An arginine, with its long stalk and positively charged tip, stood at the center of the site, flanked by a histidine, other basic residues and a small nonpolar patch. It belonged to the target, a bacterial arsenic resistance transcriptional regulator.

Target sequence: MNEPITPTVLFKSLADDTRTKITLLIAREGELCVCELTAALEQSQPKISRHLALLRSSGLLADRRQGQWVYYRLHPELPTWVTEVLKGVVDANQQWLDTETKRLCEMNDRPVNQTVCG

The starting design was a helical minibinder of 94 residues: GPTAEEMFDVFAHMYDDPELQRRVREILGALANDLGPEFLAEFRRKYEQYQAGGPVTPEQAFAAYLEALPSEEAFDRLEEALDELEREFGLEPQ

Structure prediction before any mutation:
Amino acid sequence: MNEPITPTVLFKSLADDTRTKITLLIAREGELCVCELTAALEQSQPKISRHLALLRSSGLLADRRQGQWVYYRLHPELPTWVTEVLKGVVDANQQWLDTETKRLCEMNDRPVNQTVCG
Amino acid sequence: GPTAEEMFDVFAHMYDDPELQRRVREILGALANDLGPEFLAEFRRKYEQYQAGGPVTPEQAFAAYLEALPSEEAFDRLEEALDELEREFGLEPQ
């Protein structure tokens, strides 16, 4: 049984640069797989997976399988106030994500060829 | 259902190097042994939830293992062991 995410849980989950960037990238892109996040953040796949597991356990993210790929998205049952906070943060901090966005756009083997690259 | 060894092996395939995979399986087994049968039961339960949607990926096996861990201390032990192992094998950002 999933309890609604509280403000303290949300802010504790995001009290890390990597977890915040993962969450904001997912909020903007819709869904991302581990390989895309590994490329965007330039961290080892196990460390990215650890961050994803923490975010999933907090109720902030959900995963789904599509073929051989596991995608992470914002949890579909998140309260509106959470999604509004995340949207506001993304809108106000686009430049903070520029490096990761560039790396994501430069990937040759993205499972989904949907980018902000144009 | 799946054996502990089978589930550890799926997890280990997050890495491509066979020797690294062997070392990862050893870390997972040693920690699971220290944590006891309650941990293995919870790991299996989480793993099987993923398995209901199809073959379990290494990322899902990893998630199941992490979610079954009973404490932040166990979590830190696993992460430190994997970080040390990755440094030993010279893994670099992609």

All structures and binding effects described here were computed, not measured. That central arginine was target Arg50, and every mutation below was made in the binder.

## Variant 1: Glu79Gln

Glu79Gln replaced an acid on the binder's fifth helix with a neutral amide of similar length. The starting design could not be placed reliably on the target, so Glu79 had no known partners. The binder bearing Glu79Gln was predicted to engage the target about as tightly as the start. Its placement was also uncertain, and the mutation was not kept.

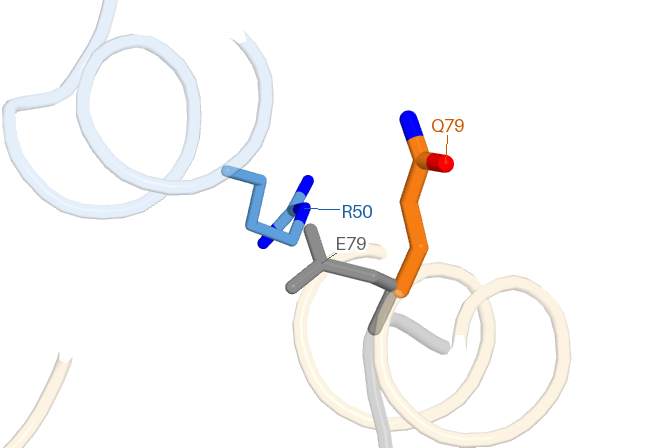
Glu79Gln beside target Arg50, with the old side chain in gray, the new one in orange and the target in blue. Only one of the repeated predictions is pictured each time, with dashes for its possible hydrogen bonds; the text follows the consensus of the predictions, so the two can differ.

## Variant 2: Glu79Asp

Glu79Asp shortened the same unplaced glutamate by one carbon while keeping its charge. For this variant, predicted binding was far higher, and it became the best design so far. The binder now took a defined position, with Asp79 forming a salt bridge to target Arg50 and both hydrogen bonding to and packing against target His51. The shorter side chain probably held its carboxylate at a distance that suited both partners.

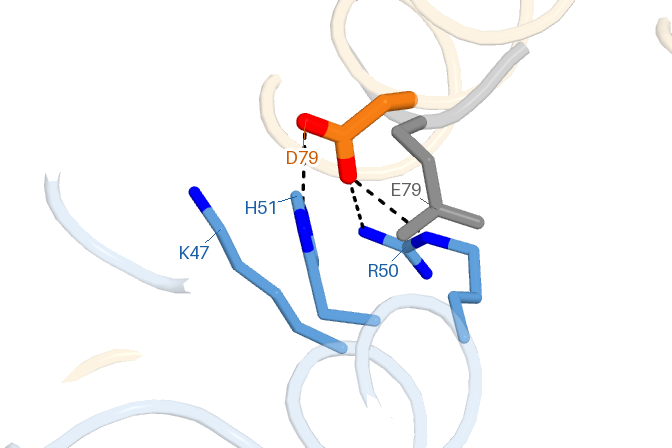
Glu79Asp with target Lys47, Arg50 and His51, the old binder laid onto the new pose.

## Variant 3: Leu66Val + Glu92Leu

Leu66Val + Glu92Leu changed a fourth-helix leucine that rested on target Arg50 and a loop glutamate that grazed target Gln43 and Ser44. The pair amounted to a predicted upgrade to binding, and both were carried forward.

Val66 settled against target Ala53 and Leu54, while Leu92 lay against Gln43, Ser44 and Lys47. Binder Phe62 moved from target Ser49 to Pro46, and Asp79 gained a salt bridge to target Lys47 while nearing the like-charged Asp16. Better nonpolar packing may explain the gain, but neither mutation was tested alone.

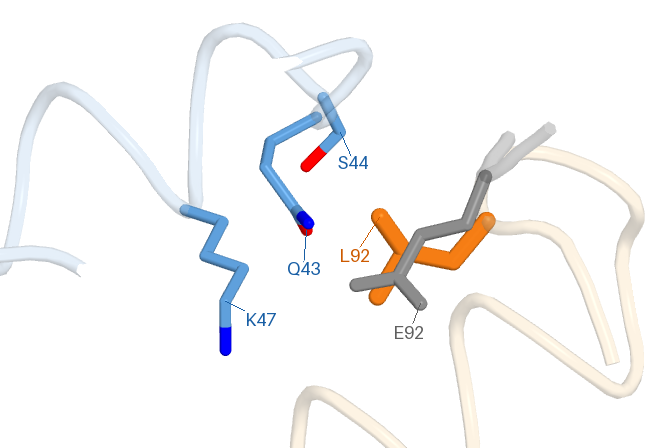
Glu92Leu with target Gln43, Ser44 and Lys47.

## Variant 4: Leu82Phe

Leu82Phe put an aromatic ring on the fifth helix, where leucine leaned on target Arg50. The mutant looked like a step backward in the predictions and was dropped. Phe82 still touched Arg50, but binder Asp79 no longer packed against target His51. The bulkier ring may have nudged the helix without adding a partner.

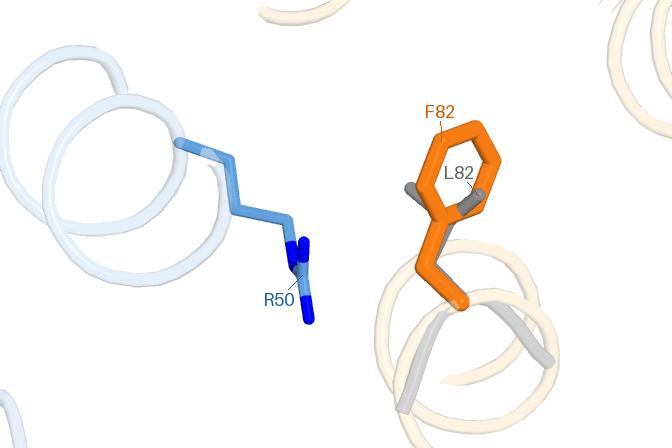
Leu82Phe next to target Arg50.

## Variant 5: Leu82Pro

Leu82Pro exchanged the same leucine, a partner of target Arg50, for proline. Modelled against the target, the variant showed a large loss in affinity and was discarded. It no longer had a dependable position on the target. Proline lacks the backbone amide hydrogen that a helix relies on, so it probably distorted the segment carrying Asp79.

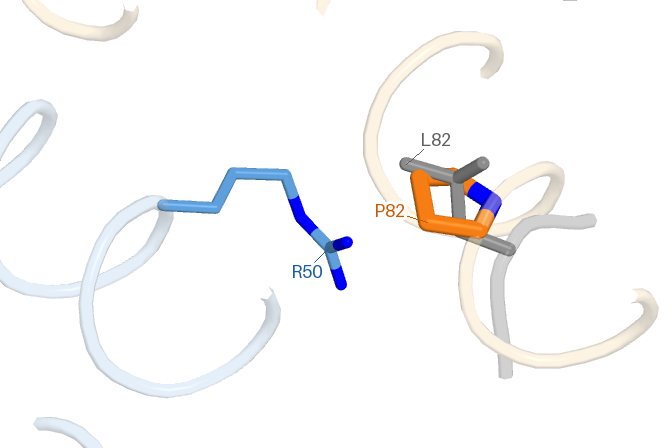
Leu82Pro next to target Arg50.

## Variant 6: Val66Phe

Val66Phe enlarged the residue nestled against target Ala53 and Leu54. The binder bearing it was predicted to engage the target less tightly than the best design so far, so valine stayed. Phe66 lay on target Arg50 instead, and binder Glu72 lost its salt bridge to target Arg19. New packing of Phe62 on target Ser49 and Asp79 on Arg50 did not compensate. The ring seemed too large for the spot valine had occupied.

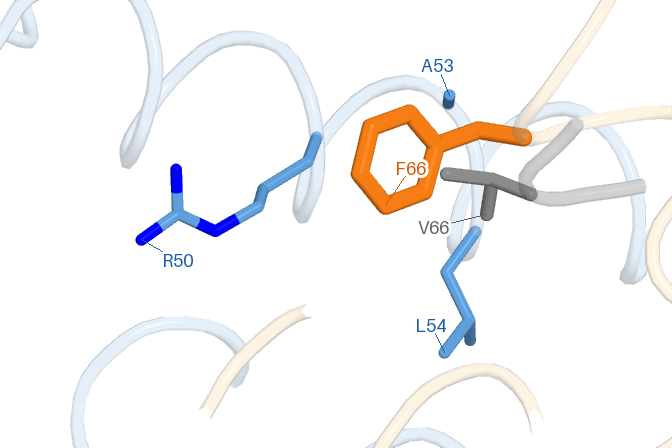
Val66Phe with target Arg50, Ala53 and Leu54.

## Variant 7: Phe75Met

Phe75Met substituted a flexible chain for a fifth-helix ring that spanned target Arg50, His51 and Leu54. For this mutation, computed binding was far lower, and phenylalanine was retained. Met75 reached only Leu54. Elsewhere, Phe62 lost target Pro46, Val66 lost Leu54, and Glu72 lost its bridge to Arg19. The broad, rigid ring probably helped seat its neighbors as well as itself.

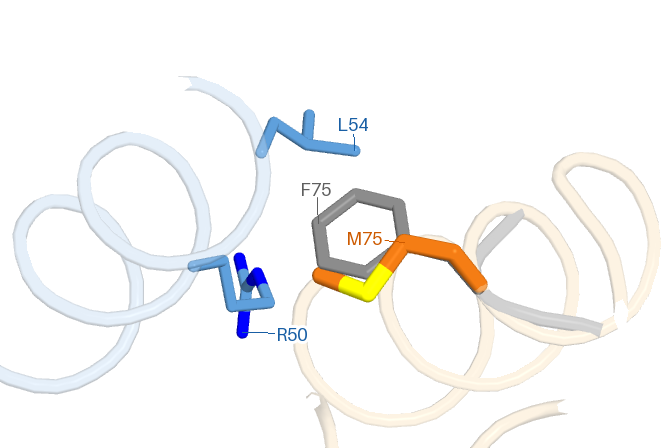
Phe75Met with target Arg50 and Leu54, the old binder superimposed on the new pose.

## Variant 8: Asp79Asn

Asp79Asn removed the charge from a residue that bridged to target Lys47 and Arg50, contacted His51 and sat near Asp16. It amounted to a predicted downgrade and was set aside. Asn79 made only a hydrogen bond to Arg50, while binder Phe62 picked up target Ser49. Because the two side chains are nearly the same shape, the comparison suggested that attraction to the basic residues outweighed any repulsion from Asp16.

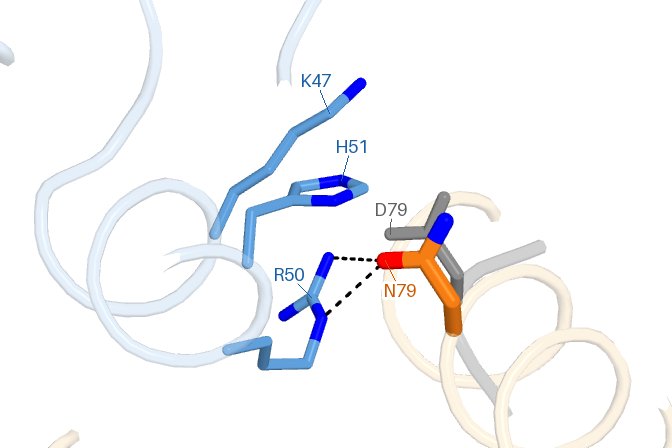
Asp79Asn with target Lys47, Arg50 and His51.

## Variant 9: Phe75Ile

Phe75Ile placed a branched aliphatic side chain where the ring covered target Arg50, His51 and Leu54. In the predictions, this mutant looked like a long step backward, and it was not kept. Ile75 merely brushed Leu54. Binder Glu72 switched from target Arg19 to Lys12, Phe62 left Pro46, and Asp79 drew away from Asp16. As with methionine, being hydrophobic was apparently no substitute for the ring's reach and flat face.

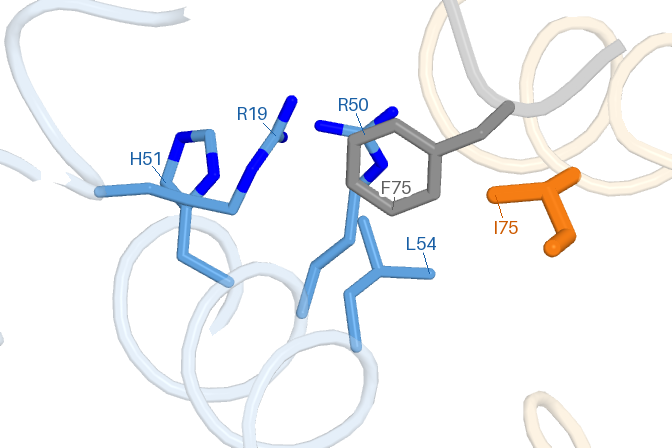
Phe75Ile with target Arg19, Arg50, His51 and Leu54.

## Variant 10: Glu72Ile

Glu72Ile replaced a fifth-helix acid that formed a salt bridge with target Arg19. Modelled against the target, the variant showed a gain in affinity and became the best design so far.

Ile72 packed against target Lys12, and two binder neighbors formed salt bridges, Glu73 with Lys12 and Asp76 with Arg19. Asp79 gave up its bridge to target Lys47, and Leu92 lost Ser44. The likely benefit was nonpolar contact with the lysine's carbon chain, gained cheaply because another acid took over Arg19.

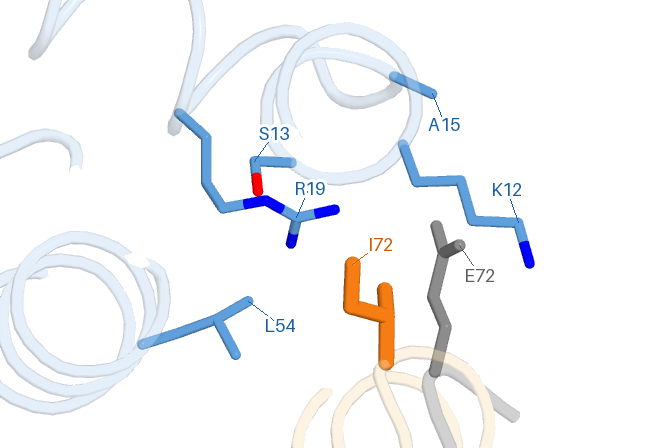
Glu72Ile with target Lys12, Ser13, Ala15, Arg19 and Leu54.

## Variant 11: Val66Trp

Val66Trp brought the largest side chain to the position facing target Ala53 and Leu54. This binder was predicted to engage the target far less tightly than the best design so far, and it was dropped. Trp66 lay against target Arg50, and binder Glu73 lost its bridge to Lys12. Leucine, phenylalanine and tryptophan had all ended up on Arg50, suggesting that only a compact residue fitted the nonpolar patch from here.

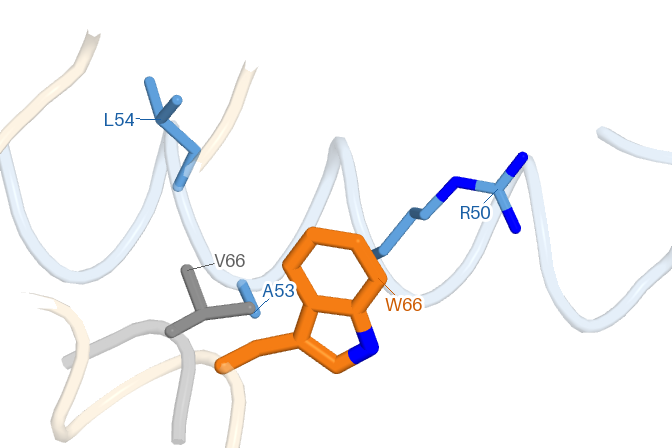
Val66Trp with target Arg50, Ala53 and Leu54.

## Variant 12: Glu73Asp

Glu73Asp shortened the fifth-helix acid paired with target Lys12. For this mutation, predicted binding held steady, and glutamate remained. Asp73 made no lasting contact with the target. The salt bridge was therefore probably worth little, as is common for charge pairs exposed to water.

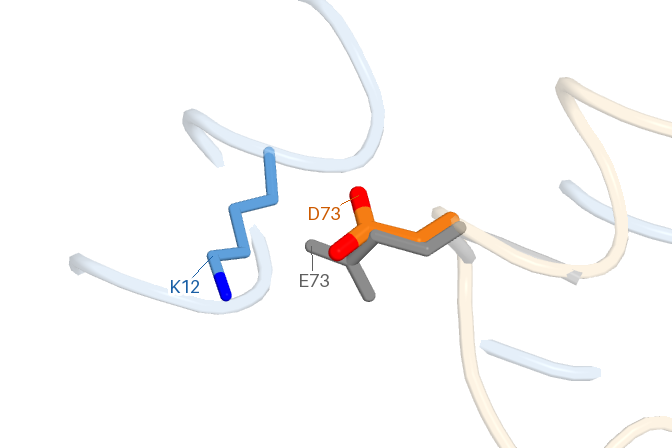
Glu73Asp beside target Lys12.

## Variant 13: Phe62Val

Phe62Val trimmed a fourth-helix residue that touched target Pro46 and Arg50. It counted as an upgrade to computed binding and was carried forward. Val62 kept only Arg50, but binder Glu59, about one turn away, gained hydrogen bonds to target Gln45 and Ser49. Removing the ring may have let that end of the helix fit more closely.

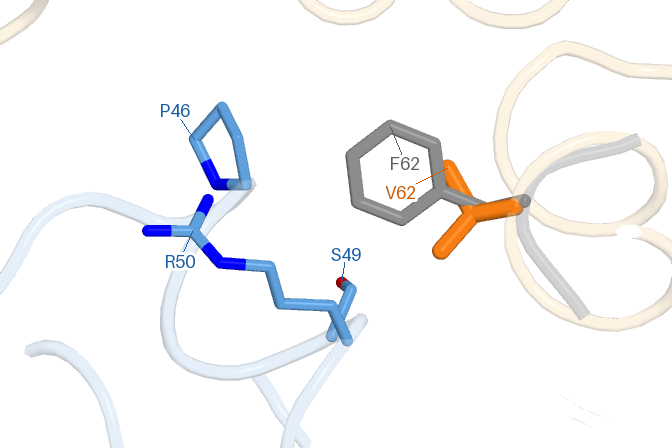
Phe62Val with target Pro46, Ser49 and Arg50.

## Variant 14: Leu92Lys

Leu92Lys put a positive charge in the loop where leucine lay against target Gln43 and Lys47. The mutant looked like a wash in the predictions, so leucine stayed. Lys92 only skimmed target Gln43 and Ser44, implying that packing by this loop residue contributed little in this design.

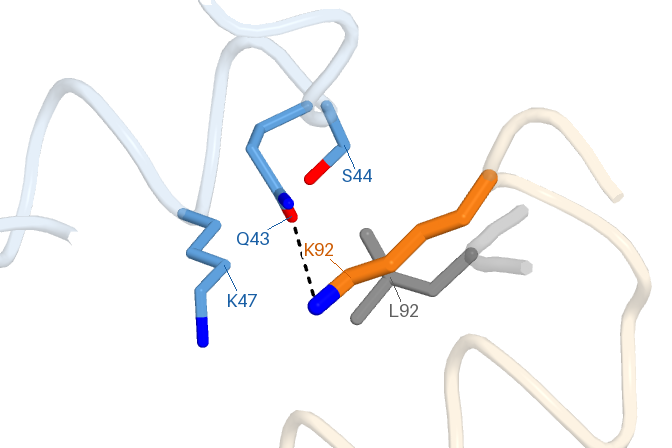
Leu92Lys with target Gln43, Ser44 and Lys47.

## Variant 15: Tyr50Gln + Phe75Ile

Tyr50Gln + Phe75Ile altered the binder's third-helix tyrosine, which grazed target Arg56, and the ring lying across target Arg50, His51 and Leu54. Modelled against the target, the variant showed a large loss in affinity, and neither mutation was kept. Gln50 had no persistent partner, and Ile75 touched only Leu54. Phe75Ile alone had been very costly in an earlier design, so it could account for this result, leaving the effect of Tyr50Gln unknown.

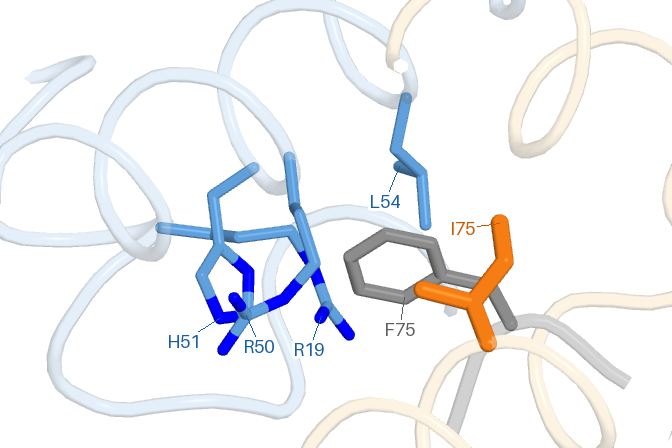
Phe75Ile in the double variant, with target Arg19, Arg50, His51 and Leu54.

## Variant 16: Glu73Leu

Glu73Leu swapped the acid bridging to target Lys12 for a nonpolar residue. The binder bearing it was expected to engage the target about as tightly as the best design so far, which stayed unchanged. Like aspartate, Leu73 found no stable partner, strengthening the inference that this bridge was dispensable.

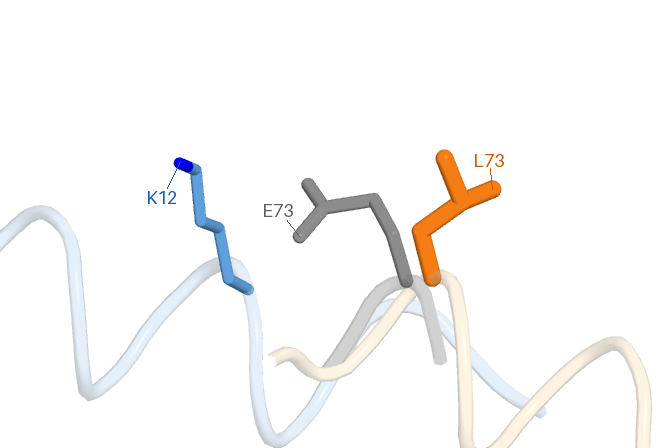
Glu73Leu beside target Lys12.

## Variant 17: Glu59Ser + Phe75Glu

Glu59Ser + Phe75Glu shortened the residue hydrogen bonded to target Gln45 and Ser49 and put an acid in place of the ring on Arg50, His51 and Leu54. For this pair, predicted binding was far lower, and both were discarded.

Ser59 made only glancing contact with target Ala53 and Arg56. Glu75 bridged to target Arg19 but sat near the like-charged Asp16, and binder Asp79 lost its packing on His51. Loss of the ring was a plausible cause, given the other variants at position 75, though the two mutations were not separated.

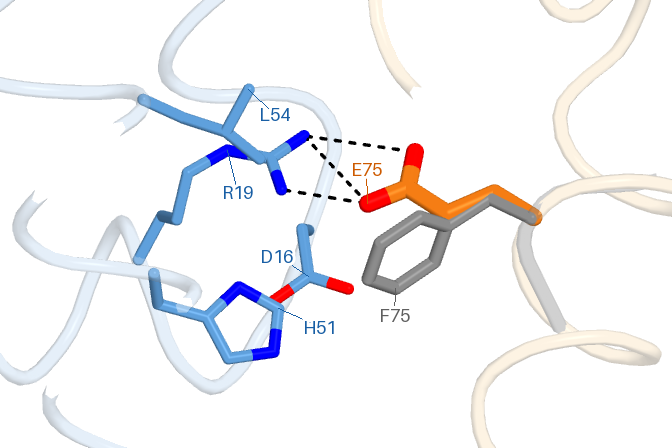
Phe75Glu with target Asp16, Arg19, His51 and Leu54, the old binder laid onto the new pose.

## The best design and what the target favored

The best design overall was variant 13, carrying Phe62Val + Leu66Val + Glu72Ile + Glu79Asp + Glu92Leu. It was predicted to bind far better than the start, with a confidently modelled interface.

Final sequence: GPTAEEMFDVFAHMYDDPELQRRVREILGALANDLGPEFLAEFRRKYEQYQAGGPVTPEQAVAAYVEALPSIEAFDRLDEALDELEREFGLLPQ

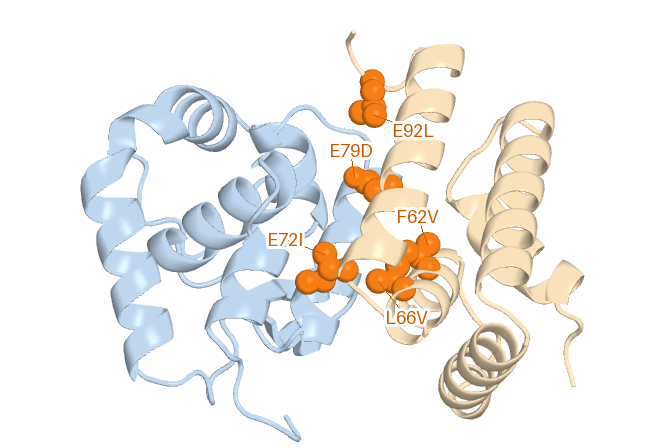
The whole final complex, with the target in pale blue, the binder in pale orange and side chains that differ from the start as orange spheres.

The predictions favored a binder that surrounded target Arg50 with both acids and nonpolar side chains, chiefly from its fourth and fifth helices. Position 79 needed to be short and negatively charged to engage target Arg50 and His51, with aspartate outperforming glutamate, glutamine and asparagine. Position 75 did best with phenylalanine spanning target Arg50, His51 and Leu54. Compact valines suited positions 62 and 66, isoleucine suited 72 beside target Lys12, and leucine suited 82. Positions 73 and 92 tolerated the substitutions tried.

Other modelled contacts went untested. Binder Asp83 and Glu86 bridged to target Arg50, Tyr15 hydrogen bonded to it, and Met14 and Tyr15 rested on Pro46. Binder Glu67 and Asp76 paired with target Arg56 and Arg19, respectively.

The predictions disfavored removing the ring at 75, neutralizing or lengthening the acid at 79, placing bulky aromatics at 62, 66 or 82, and interrupting the fifth helix with proline at 82.